# Substitutions in a nanobody against a TusA family sulfurtransferase

The target is a sulfurtransferase TusA family protein: MTSSSPSSSPPTSSSPGDELDIRGEVCPFTFVRTKLALESLPMGSVLRVITDHEPASRNIPRSATEWGQEVVAVAPLSPGIWAIDLRKRVR

The starting nanobody, numbered sequentially rather than by an antibody scheme: QVQLVESGGGLVQAGDSLTLSCAASGRTLGNFRMGWFRQHPGKEREFVASISGDLGLQYYADSVKGRFTISRDDVKNMVYLQMNSLKPEDTAVYYCAAIEQPVRISPPEAYDYWGQGTQVTVSS

The predicted pose of the binder on its target:
């Protein structure tokens, strides 16, 4: 049983997407891992990044926006854990 | 190593329900992402559903959303796929798959361990 139901999750794309679980990582490695993962995906894909590092919940969306990618959602999954959904808009 | 064995396949009518099971041995499923894939005749394997390890986050292909539900029981070392409202186009060999440290979850090549498959046939 999940800690959250699919209906309570942040909005995601209709495709099954990809998930990068980077709990235990800290900046700047959180964005480095995120960048590498998103670069490997087809255009329009949505990557869900899962982090337990609170600064990453702000820094990853900011850096993704500066990079030209779309921040679809940022939301807590449970205490101390965030999901960041990024849509690939540039290479 | 991890060995995966699917069961529960068979012949059913359109509109019926069916539950597939995947039994794991060798190691506990713990932190493994578990997935279900299917292969239609003459096609490549396609993603059906996945469920993450300790967080239990579920993902589904668009073609099965609302009809299929993936679940896991880490005590029994089992993964399940509940398939409701089955259609003839769901006819395929269904495979259970596992990966311990996923970066990608949709491509079949990302998964390290595979079962032998179980046939599901849905007649009209």
């Amino acid at each position: 049983m999940t800690s959250s139901s699919p209906s309570s999750s942040p909005p995601t794309s209709s495709s099954p997407g990809d998930e990068l679980d980077i709990r235990g990582e800290v900046c700047p490695f959180t964005f480095v891992r995120t960048k590498l993962a998103l670069e490997s995906l087809p255009m329009g894909s949505v990557l869900r990044v899962i982090t337990d590092h609170e600064p990453a919940s702000r820094n990853i969306p900011r850096s993704a926006t500066e990079w030209g990618q779309e921040v679809v959602a940022v939301a807590p999954l449970s205490p101390g854990i965030w999901a960041i959904d990024l849509r690939k808009r540039v290479r | 190593q991890v060995q995966l064995v699917e069961s529960g396949g068979g012949l059913v009518q359109a509109g019926d329900s069916l539950t597939l099971s995947c039994a794991a041995s060798g190691r506990t499923l713990g932190n493994f992402r578990m997935g279900w894939f299917r292969q239609h005749p003459g096609k490549e394997r396609e993603f059906v559903a996945s469920i993450s390890g300790d967080l239990g986050l579920q993902y589904y292909a668009d073609s099965v959303k609302g009809r299929f539900t993936i679940s896991r029981d880490d005590v029994k070392n089992m993964v399940y796929l509940q398939m409701n409202s089955l259609k003839p186009e769901d006819t395929a060999v269904y495979y259970c798959a596992a990966i311990e440290q996923p970066v990608r979850i949709s491509p079949p090549e990302a998964y390290d361990y595979w079962g032998q498959g179980t046939q599901v046939t849905v007649s009209s």

All structures and binding outcomes here come from computation, not from measurement.

## S52N+R104K+A110E

In the binder, S52 of CDR2 grazes target E19, while R104 of CDR3 forms a salt bridge with target D18 and rests against target L41. Binder A110, also in CDR3, has no steady contact.

Were the binder to take on these substitutions, the predicted result would be a loss of binding, so the starting sequence remains the working design. The variant cannot be placed reliably on the target, and no single substitution can be blamed.

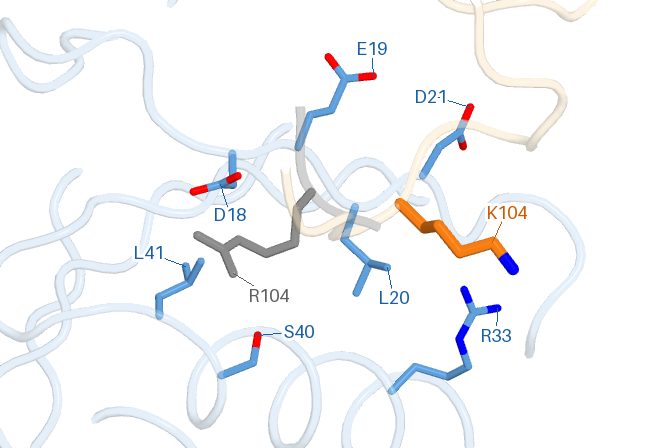
R104K overlaid on the earlier pose, with the old side chain in gray, the new one in orange and target residues, including D18, S40 and L41, in blue. Only one of the repeated predictions is pictured each time, with dashes for its possible hydrogen bonds; the text counts only contacts that most of the models share.

## G56S+L57Y+R104Y

In CDR2, binder G56 makes no lasting contact, and L57 lies against the target's hydrophobic I50 and L77. Binder R104 meets target D18 and L41.

Relative to the working design, this set makes the nanobody a poorer predicted binder and is dropped. No dependable complex emerges. Tyrosine cannot reproduce the salt bridge at 104 and may be too bulky at 57, but these possibilities are not separated.

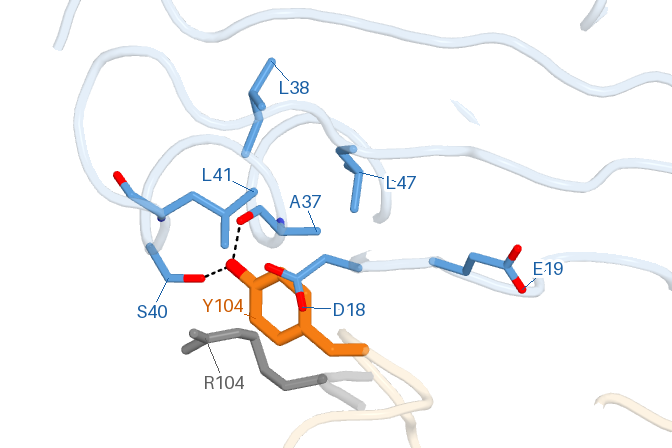
R104Y near target D18, E19, S40 and L41.

## R33H+I105R+S106R

Binder R33, in CDR1, forms a salt bridge with target E19. In CDR3, I105 lies along target G17, D18 and E19, with a backbone hydrogen bond to D18, and S106 hydrogen-bonds to the backbone of target G17.

Against the working design, these substitutions are predicted to leave the nanobody a poorer binder, and they are not kept. The variant's placement is uncertain. Histidine is shorter than arginine and mostly neutral, so weaker pairing with E19 is one plausible cause.

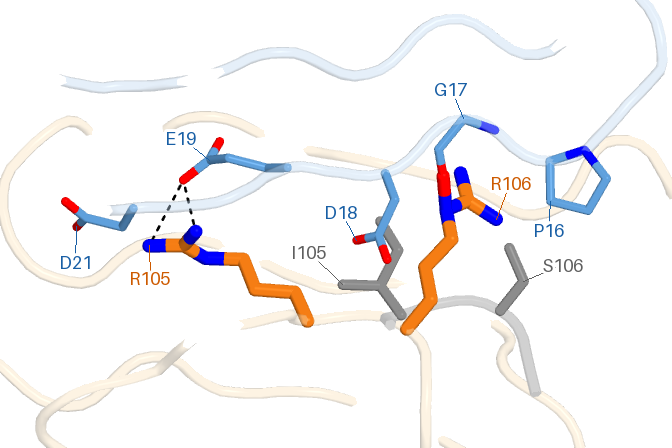
I105R and S106R beside target P16, G17, D18 and E19.

## R33F+Y59L

Both binder residues engage target E19: R33 through its salt bridge, and Y59 of CDR2 through a hydrogen bond and close packing.

The binder with R33F+Y59L is predicted to underperform the working design and is set aside. It has no well-defined position on the target. Neither new side chain can donate a hydrogen bond, which probably leaves the E19 carboxylate short of polar partners.

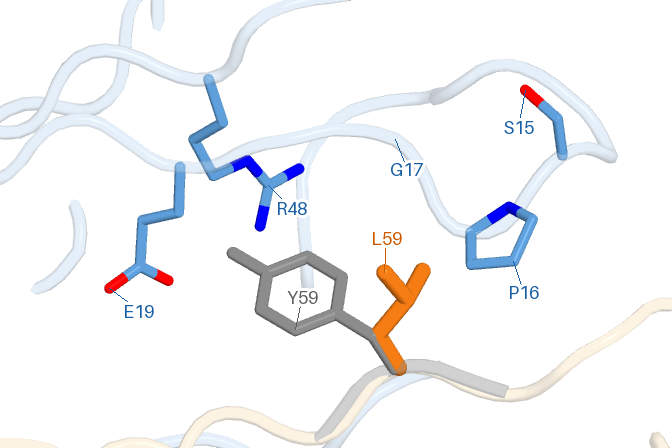
Y59L overlaid on the earlier pose, near target P16, G17 and E19.

## G53K+Q101N+S106R

Binder G53 in CDR2 and Q101 in CDR3 have no steady contacts, while S106 hydrogen-bonds to the backbone of target G17.

With these substitutions, the binder is predicted to grip the target better, and the variant becomes the working design. R106 keeps the hydrogen bond and also presses against G17, K53 brushes target D21 and R23, and N101 makes no steady contact. The binder shifts, bringing Y59 onto target P16, while its framework F47 leaves P16 and its L57 loses packing with target I50. Arginine's longer side chain may cover the target loop better, but the gain belongs to the whole set.

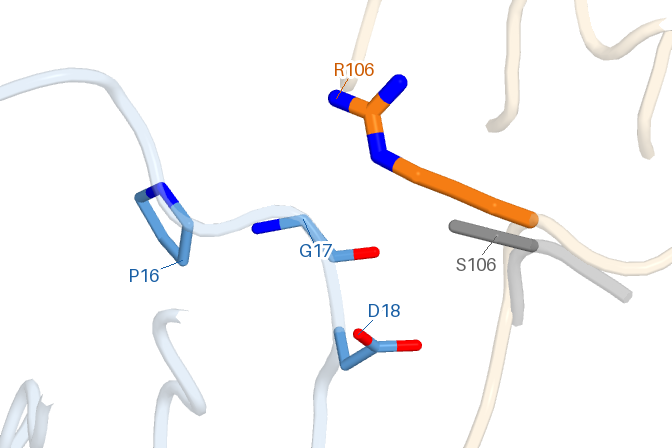
S106R beside target P16, G17 and D18.

## K53W+I105K

Binder K53 sits lightly against target D21 and R23. Binder I105 contacts target G17 and D18 and makes its backbone hydrogen bond to D18.

Were the binder to adopt this pair, the result would be a large loss of predicted binding, so the working design stands. No reliable bound arrangement is found. Tryptophan may crowd the interface, or lysine may bring a charge where nonpolar packing is needed.

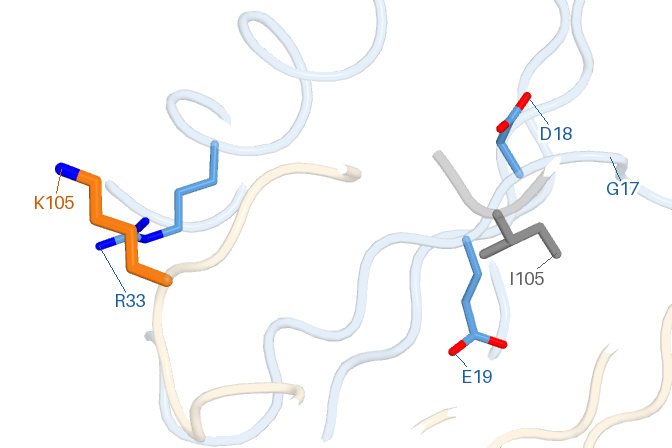
I105K overlaid on the earlier pose, near target G17, D18 and E19.

## S52N

Binder S52, which only just reaches target E19, now changes alone.

Relative to the working design, S52N makes the nanobody a roughly equivalent predicted binder, and it is not adopted here. N52 hydrogen-bonds to E19, and binder L55 gains contact with target I50. A new hydrogen bond need not bring a net gain, perhaps because both partners must give up bonds to water to form it.

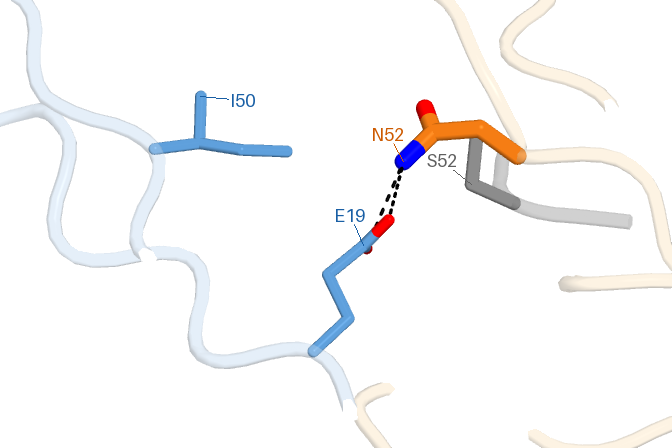
S52N with target E19 and I50.

## R33F

This substitution replaces only binder R33, the salt-bridge partner of target E19.

Against the working design, R33F is predicted to leave the nanobody a far poorer binder, so arginine stays. The variant finds no convincing position on the target. Here the loss can be assigned to one substitution, and the likely reason is that phenylalanine offers the carboxylate neither a positive charge nor a hydrogen bond.

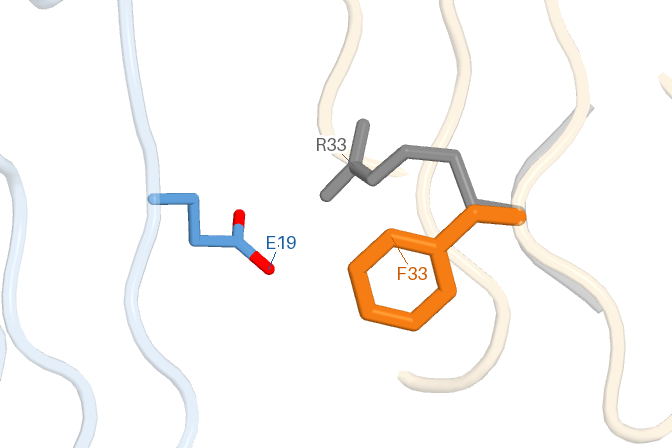
R33F overlaid on the earlier pose, beside target E19.

## S52A+Y59S

Binder S52 skims target E19, while Y59 hydrogen-bonds to E19 and lies against both it and target P16.

The binder with S52A+Y59S is expected to underperform the working design and is discarded. Its contacts cannot be read reliably. Serine retains a hydroxyl at 59, but without the ring it probably lacks both the reach and the packing surface of tyrosine.

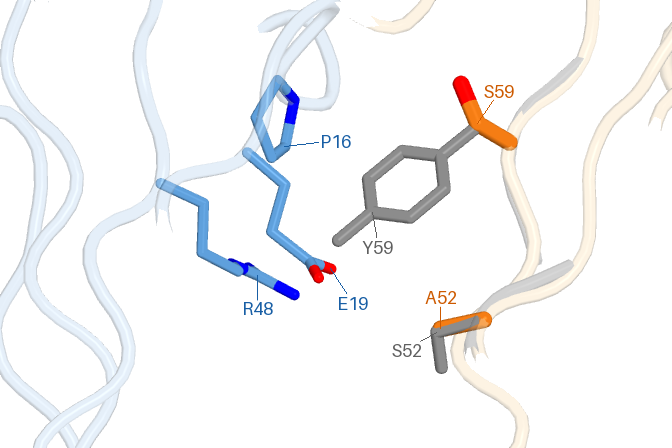
Y59S and S52A overlaid on the earlier pose, near target P16, E19 and R48.

## S52N+R104K

Binder S52 has its marginal contact with target E19, and in the current pose binder R104 rests against target L41.

With S52N+R104K, the binder is predicted to grip the target better, and both substitutions are carried forward. N52 hydrogen-bonds to E19, and K104 lightly meets S40 on a target helix. Binder Y59 gains contact with target G17, while I105 loses its backbone hydrogen bond to target D18.

Because S52N alone makes little difference, R104K appears to matter, either by itself or together with N52. The same pair fares worse alongside A110E, although that comparison is made on the starting design.

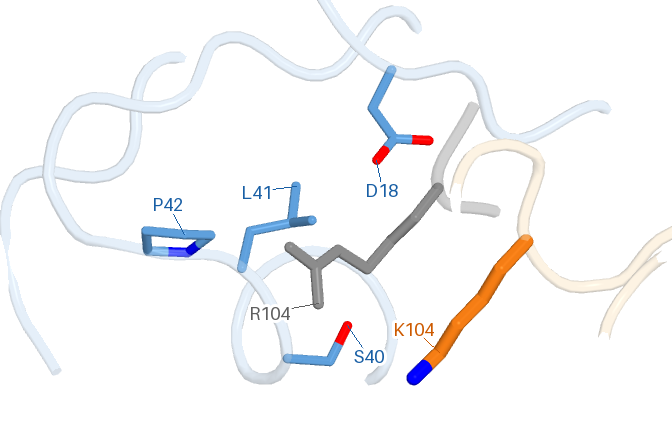
R104K near target D18, S40, L41 and P42.

## Y59F+I105P

Binder Y59 now lies along target P16 through E19 and hydrogen-bonds to E19. Binder I105 leans on target D18.

Were the binder to take on Y59F+I105P, predicted binding would fall sharply, so neither is kept. The complex is too uncertain to inspect. Phenylalanine removes the hydroxyl that bonds to E19, and proline restricts the CDR3 backbone and removes its amide hydrogen at 105. Either could account for the loss.

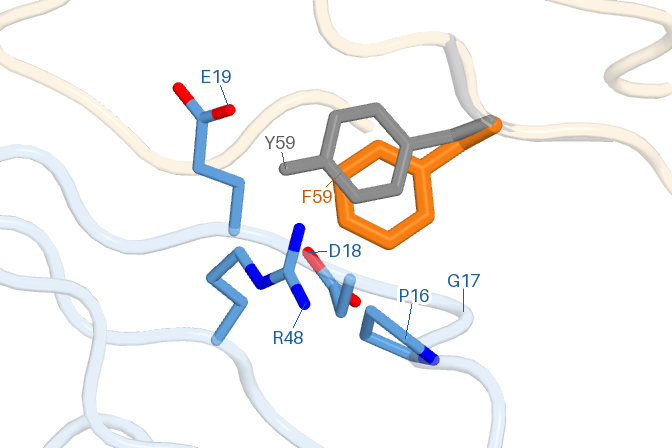
Y59F overlaid on the earlier pose, near target P16, G17, D18 and E19.

## L55W+L57D

In CDR2, binder L55 nestles against target R23 and I50, while L57 makes only glancing contact with target E19, R48, I50 and L77.

Relative to the working design, this pair makes the nanobody a much poorer predicted binder and is dropped. No trustworthy pose results. Aspartate would put a negative charge near a hydrophobic patch and the acidic E19, and tryptophan may not fit the space that leucine fills.

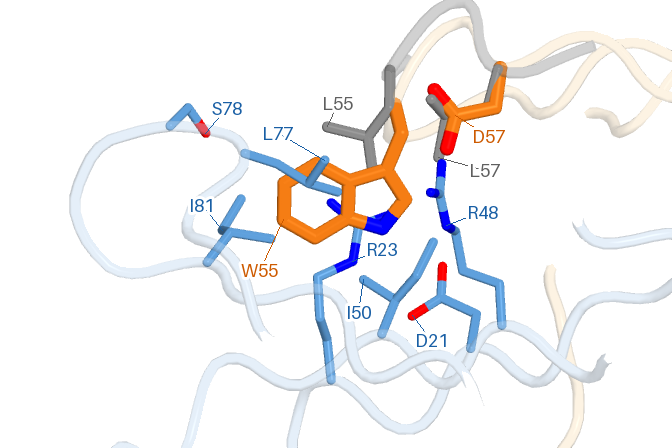
L55W and L57D overlaid on the earlier pose, near target R23, R48, I50 and L77.

## Y59I+I105V+R106V

Binder Y59 covers target P16 through E19 and hydrogen-bonds to E19. Binder I105 and R106 both contact target D18, and R106 also bonds to the backbone of target G17.

Against the working design, this set is predicted to leave the nanobody a far poorer binder, and it is not retained. The binding geometry is unresolved. The new side chains are all smaller and nonpolar, so lost hydrogen bonds at 59 and 106 and looser packing may each contribute.

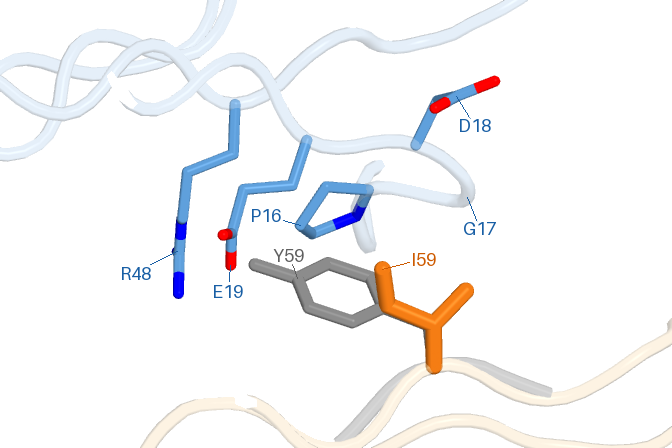
Y59I overlaid on the earlier pose, near target P16, G17, D18 and E19.

## L55P+L57D

Binder L55 contacts target R23 and I50, and L57 sits at the fringe of target E19, R48, I50 and L77.

The binder with L55P+L57D is predicted to underperform the working design by a wide margin, so both leucines stay. It cannot be positioned with confidence. Aspartate at 57 is shared with L55W+L57D and is therefore a suspect, but proline could distort CDR2 in its own right.

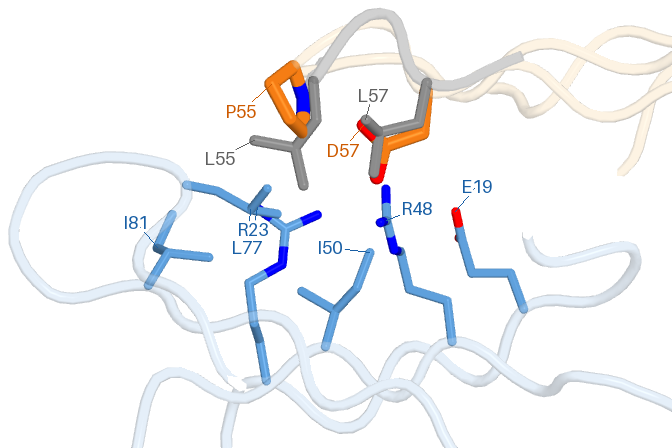
L57D and L55P overlaid on the earlier pose, near target E19, R23, I50 and L77.

## I99V

Binder I99, in CDR3, has no steady contact with the target. Valine shortens it by one carbon and keeps its branched shape.

With I99V, the binder is predicted to grip the target better, and this becomes the working design. V99 makes no steady contact either, so the contacts do not explain the gain. An effect on how CDR3 settles against the rest of the nanobody is possible.

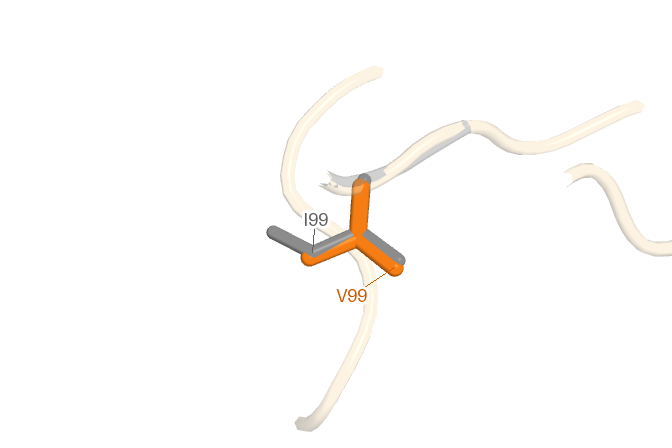
I99V, with no target residue close enough to be drawn.

## V103T+A110E

In CDR3, binder V103 brushes target E19 and L20, while A110 has no persistent contact.

Were the binder to accept this pair, the expected result would be a large loss of binding, so the working design is unchanged. No reliable pose is available to explain it. A110E also appears in the unfavorable S52N+R104K+A110E, and extra negative charge might suit this acidic site poorly, but V103T cannot be excluded.

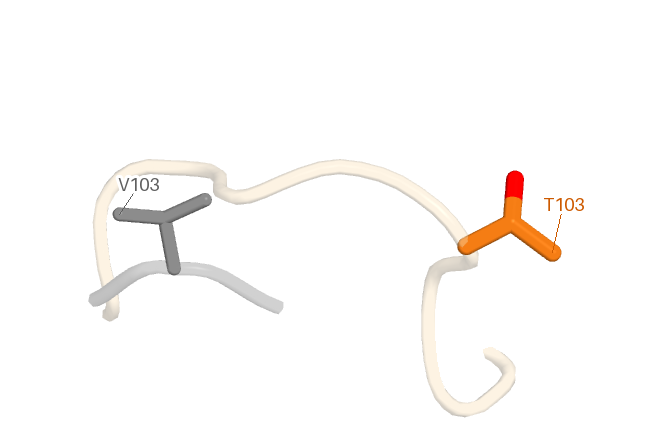
V103T overlaid on the earlier pose, with no target residue near enough to show.

## G30S+K104R

Binder G30, in CDR1, makes no steady contact. Binder K104, which grazes target S40, returns to arginine.

Relative to the working design, G30S+K104R makes the nanobody a poorer predicted binder and is not kept. S30 gains no steady contact, R104 rests on target L41 again, and binder Y59 loses its contact with target G17. This mirrors S52N+R104K and supports a preference for lysine at 104, though G30S may contribute.

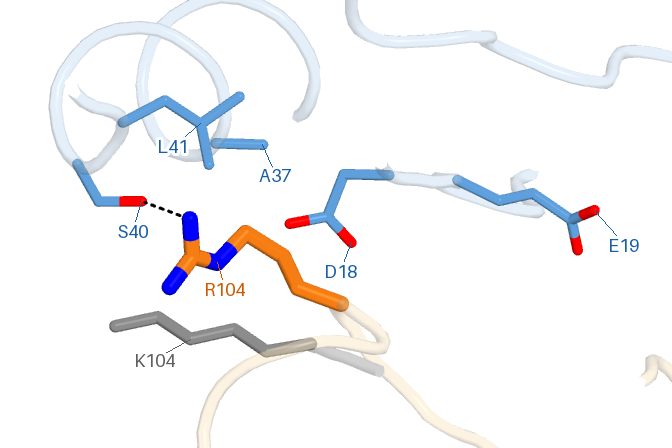
K104R near target D18, A37, S40 and L41.

## F32Y+Q58T

Neither binder F32 in CDR1 nor Q58 in CDR2 touches the target consistently.

Against the working design, F32Y+Q58T is predicted to leave the nanobody a better binder, and both substitutions are carried forward. The new residues also lack steady contacts, so the interface offers no direct explanation. They neighbor binder R33 and Y59 in sequence, and either might help position those side chains.

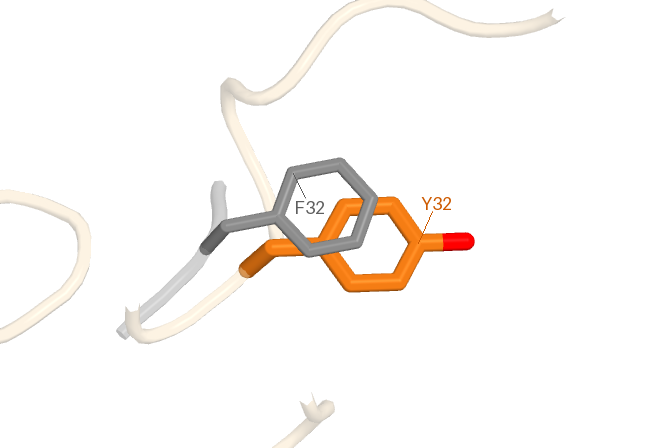
F32Y, with no target residue within drawing range.

## R33Y+V103I

Binder R33 holds its salt bridge to target E19. Binder V103 lightly meets target D18, E19, L20 and the target's own R33.

The binder with R33Y+V103I is predicted to fall far short of the working design and is set aside. Y33 hydrogen-bonds to E19 and lies against it, while I103 skims E19 and L20. The pose shifts, and binder I105 loses contact with E19. Taken with R33F, this suggests that a neutral ring cannot replace arginine's charge even when it offers a hydrogen bond, although V103I may share responsibility.

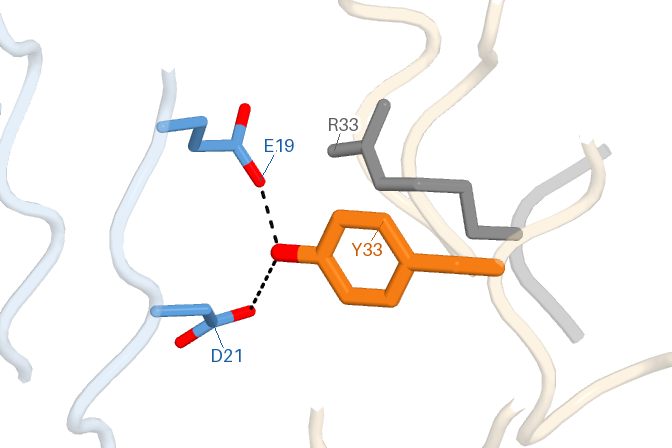
R33Y beside target E19 and D21.

## The resulting design

The best design overall is the one formed by adding F32Y+Q58T. It carries F32Y+S52N+G53K+Q58T+I99V+Q101N+R104K+S106R and is predicted to bind far better than the starting nanobody, with a confidently modelled interface.

Its sequence: QVQLVESGGGLVQAGDSLTLSCAASGRTLGNYRMGWFRQHPGKEREFVASINKDLGLTYYADSVKGRFTISRDDVKNMVYLQMNSLKPEDTAVYYCAAVENPVKIRPPEAYDYWGQGTQVTVSS

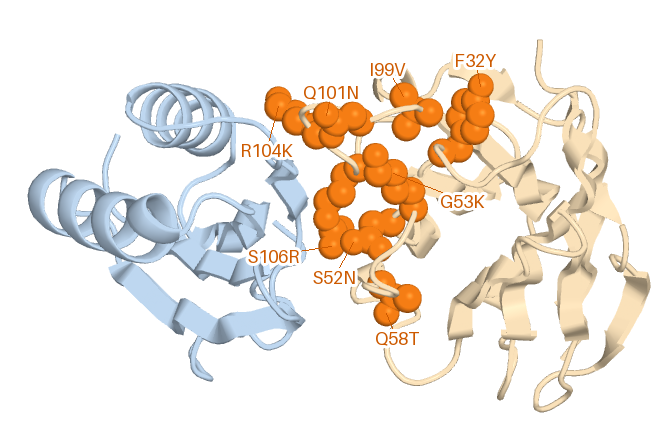
The whole final complex, with the target in pale blue, the binder in pale orange and side chains that differ from the start as orange spheres.

## What this target wants from a binder

The predictions favor a binder that surrounds E19, on a target strand, with a positive charge and hydrogen-bond donors. Binder R33 supplies the salt bridge and is the best-supported requirement. Binder Y59 adds a hydrogen bond and a ring that covers target P16 and G17. Every variant replacing it loses predicted binding, though always with other substitutions present. Binder N52 also bonds to E19 but is about neutral alone.

In CDR3, the predictions favor nonpolar I105, which in the final model lies against target D18 and E19 and again has its backbone bond to D18. The long, basic side chains on either side meet the target's backbone, with R106 bonding to G17 and K104 now bonding to S40. In CDR2, acidic D54 pairs with target R23, and L55 covers target R23 and I50. Binder K53 sits close to the like charge of R23, so its place in an improved set does not show that it helps.

The predictions argue against aromatic replacements for binder R33 and, less directly, against losing the ring or hydroxyl of Y59. Combinations that put a charge or proline at 105, replace the leucines at 55 and 57, or add glutamate at 110 also fare poorly. Once the main contacts are in place, the predictions favor preserving them and making modest changes nearby, such as I99V and F32Y+Q58T.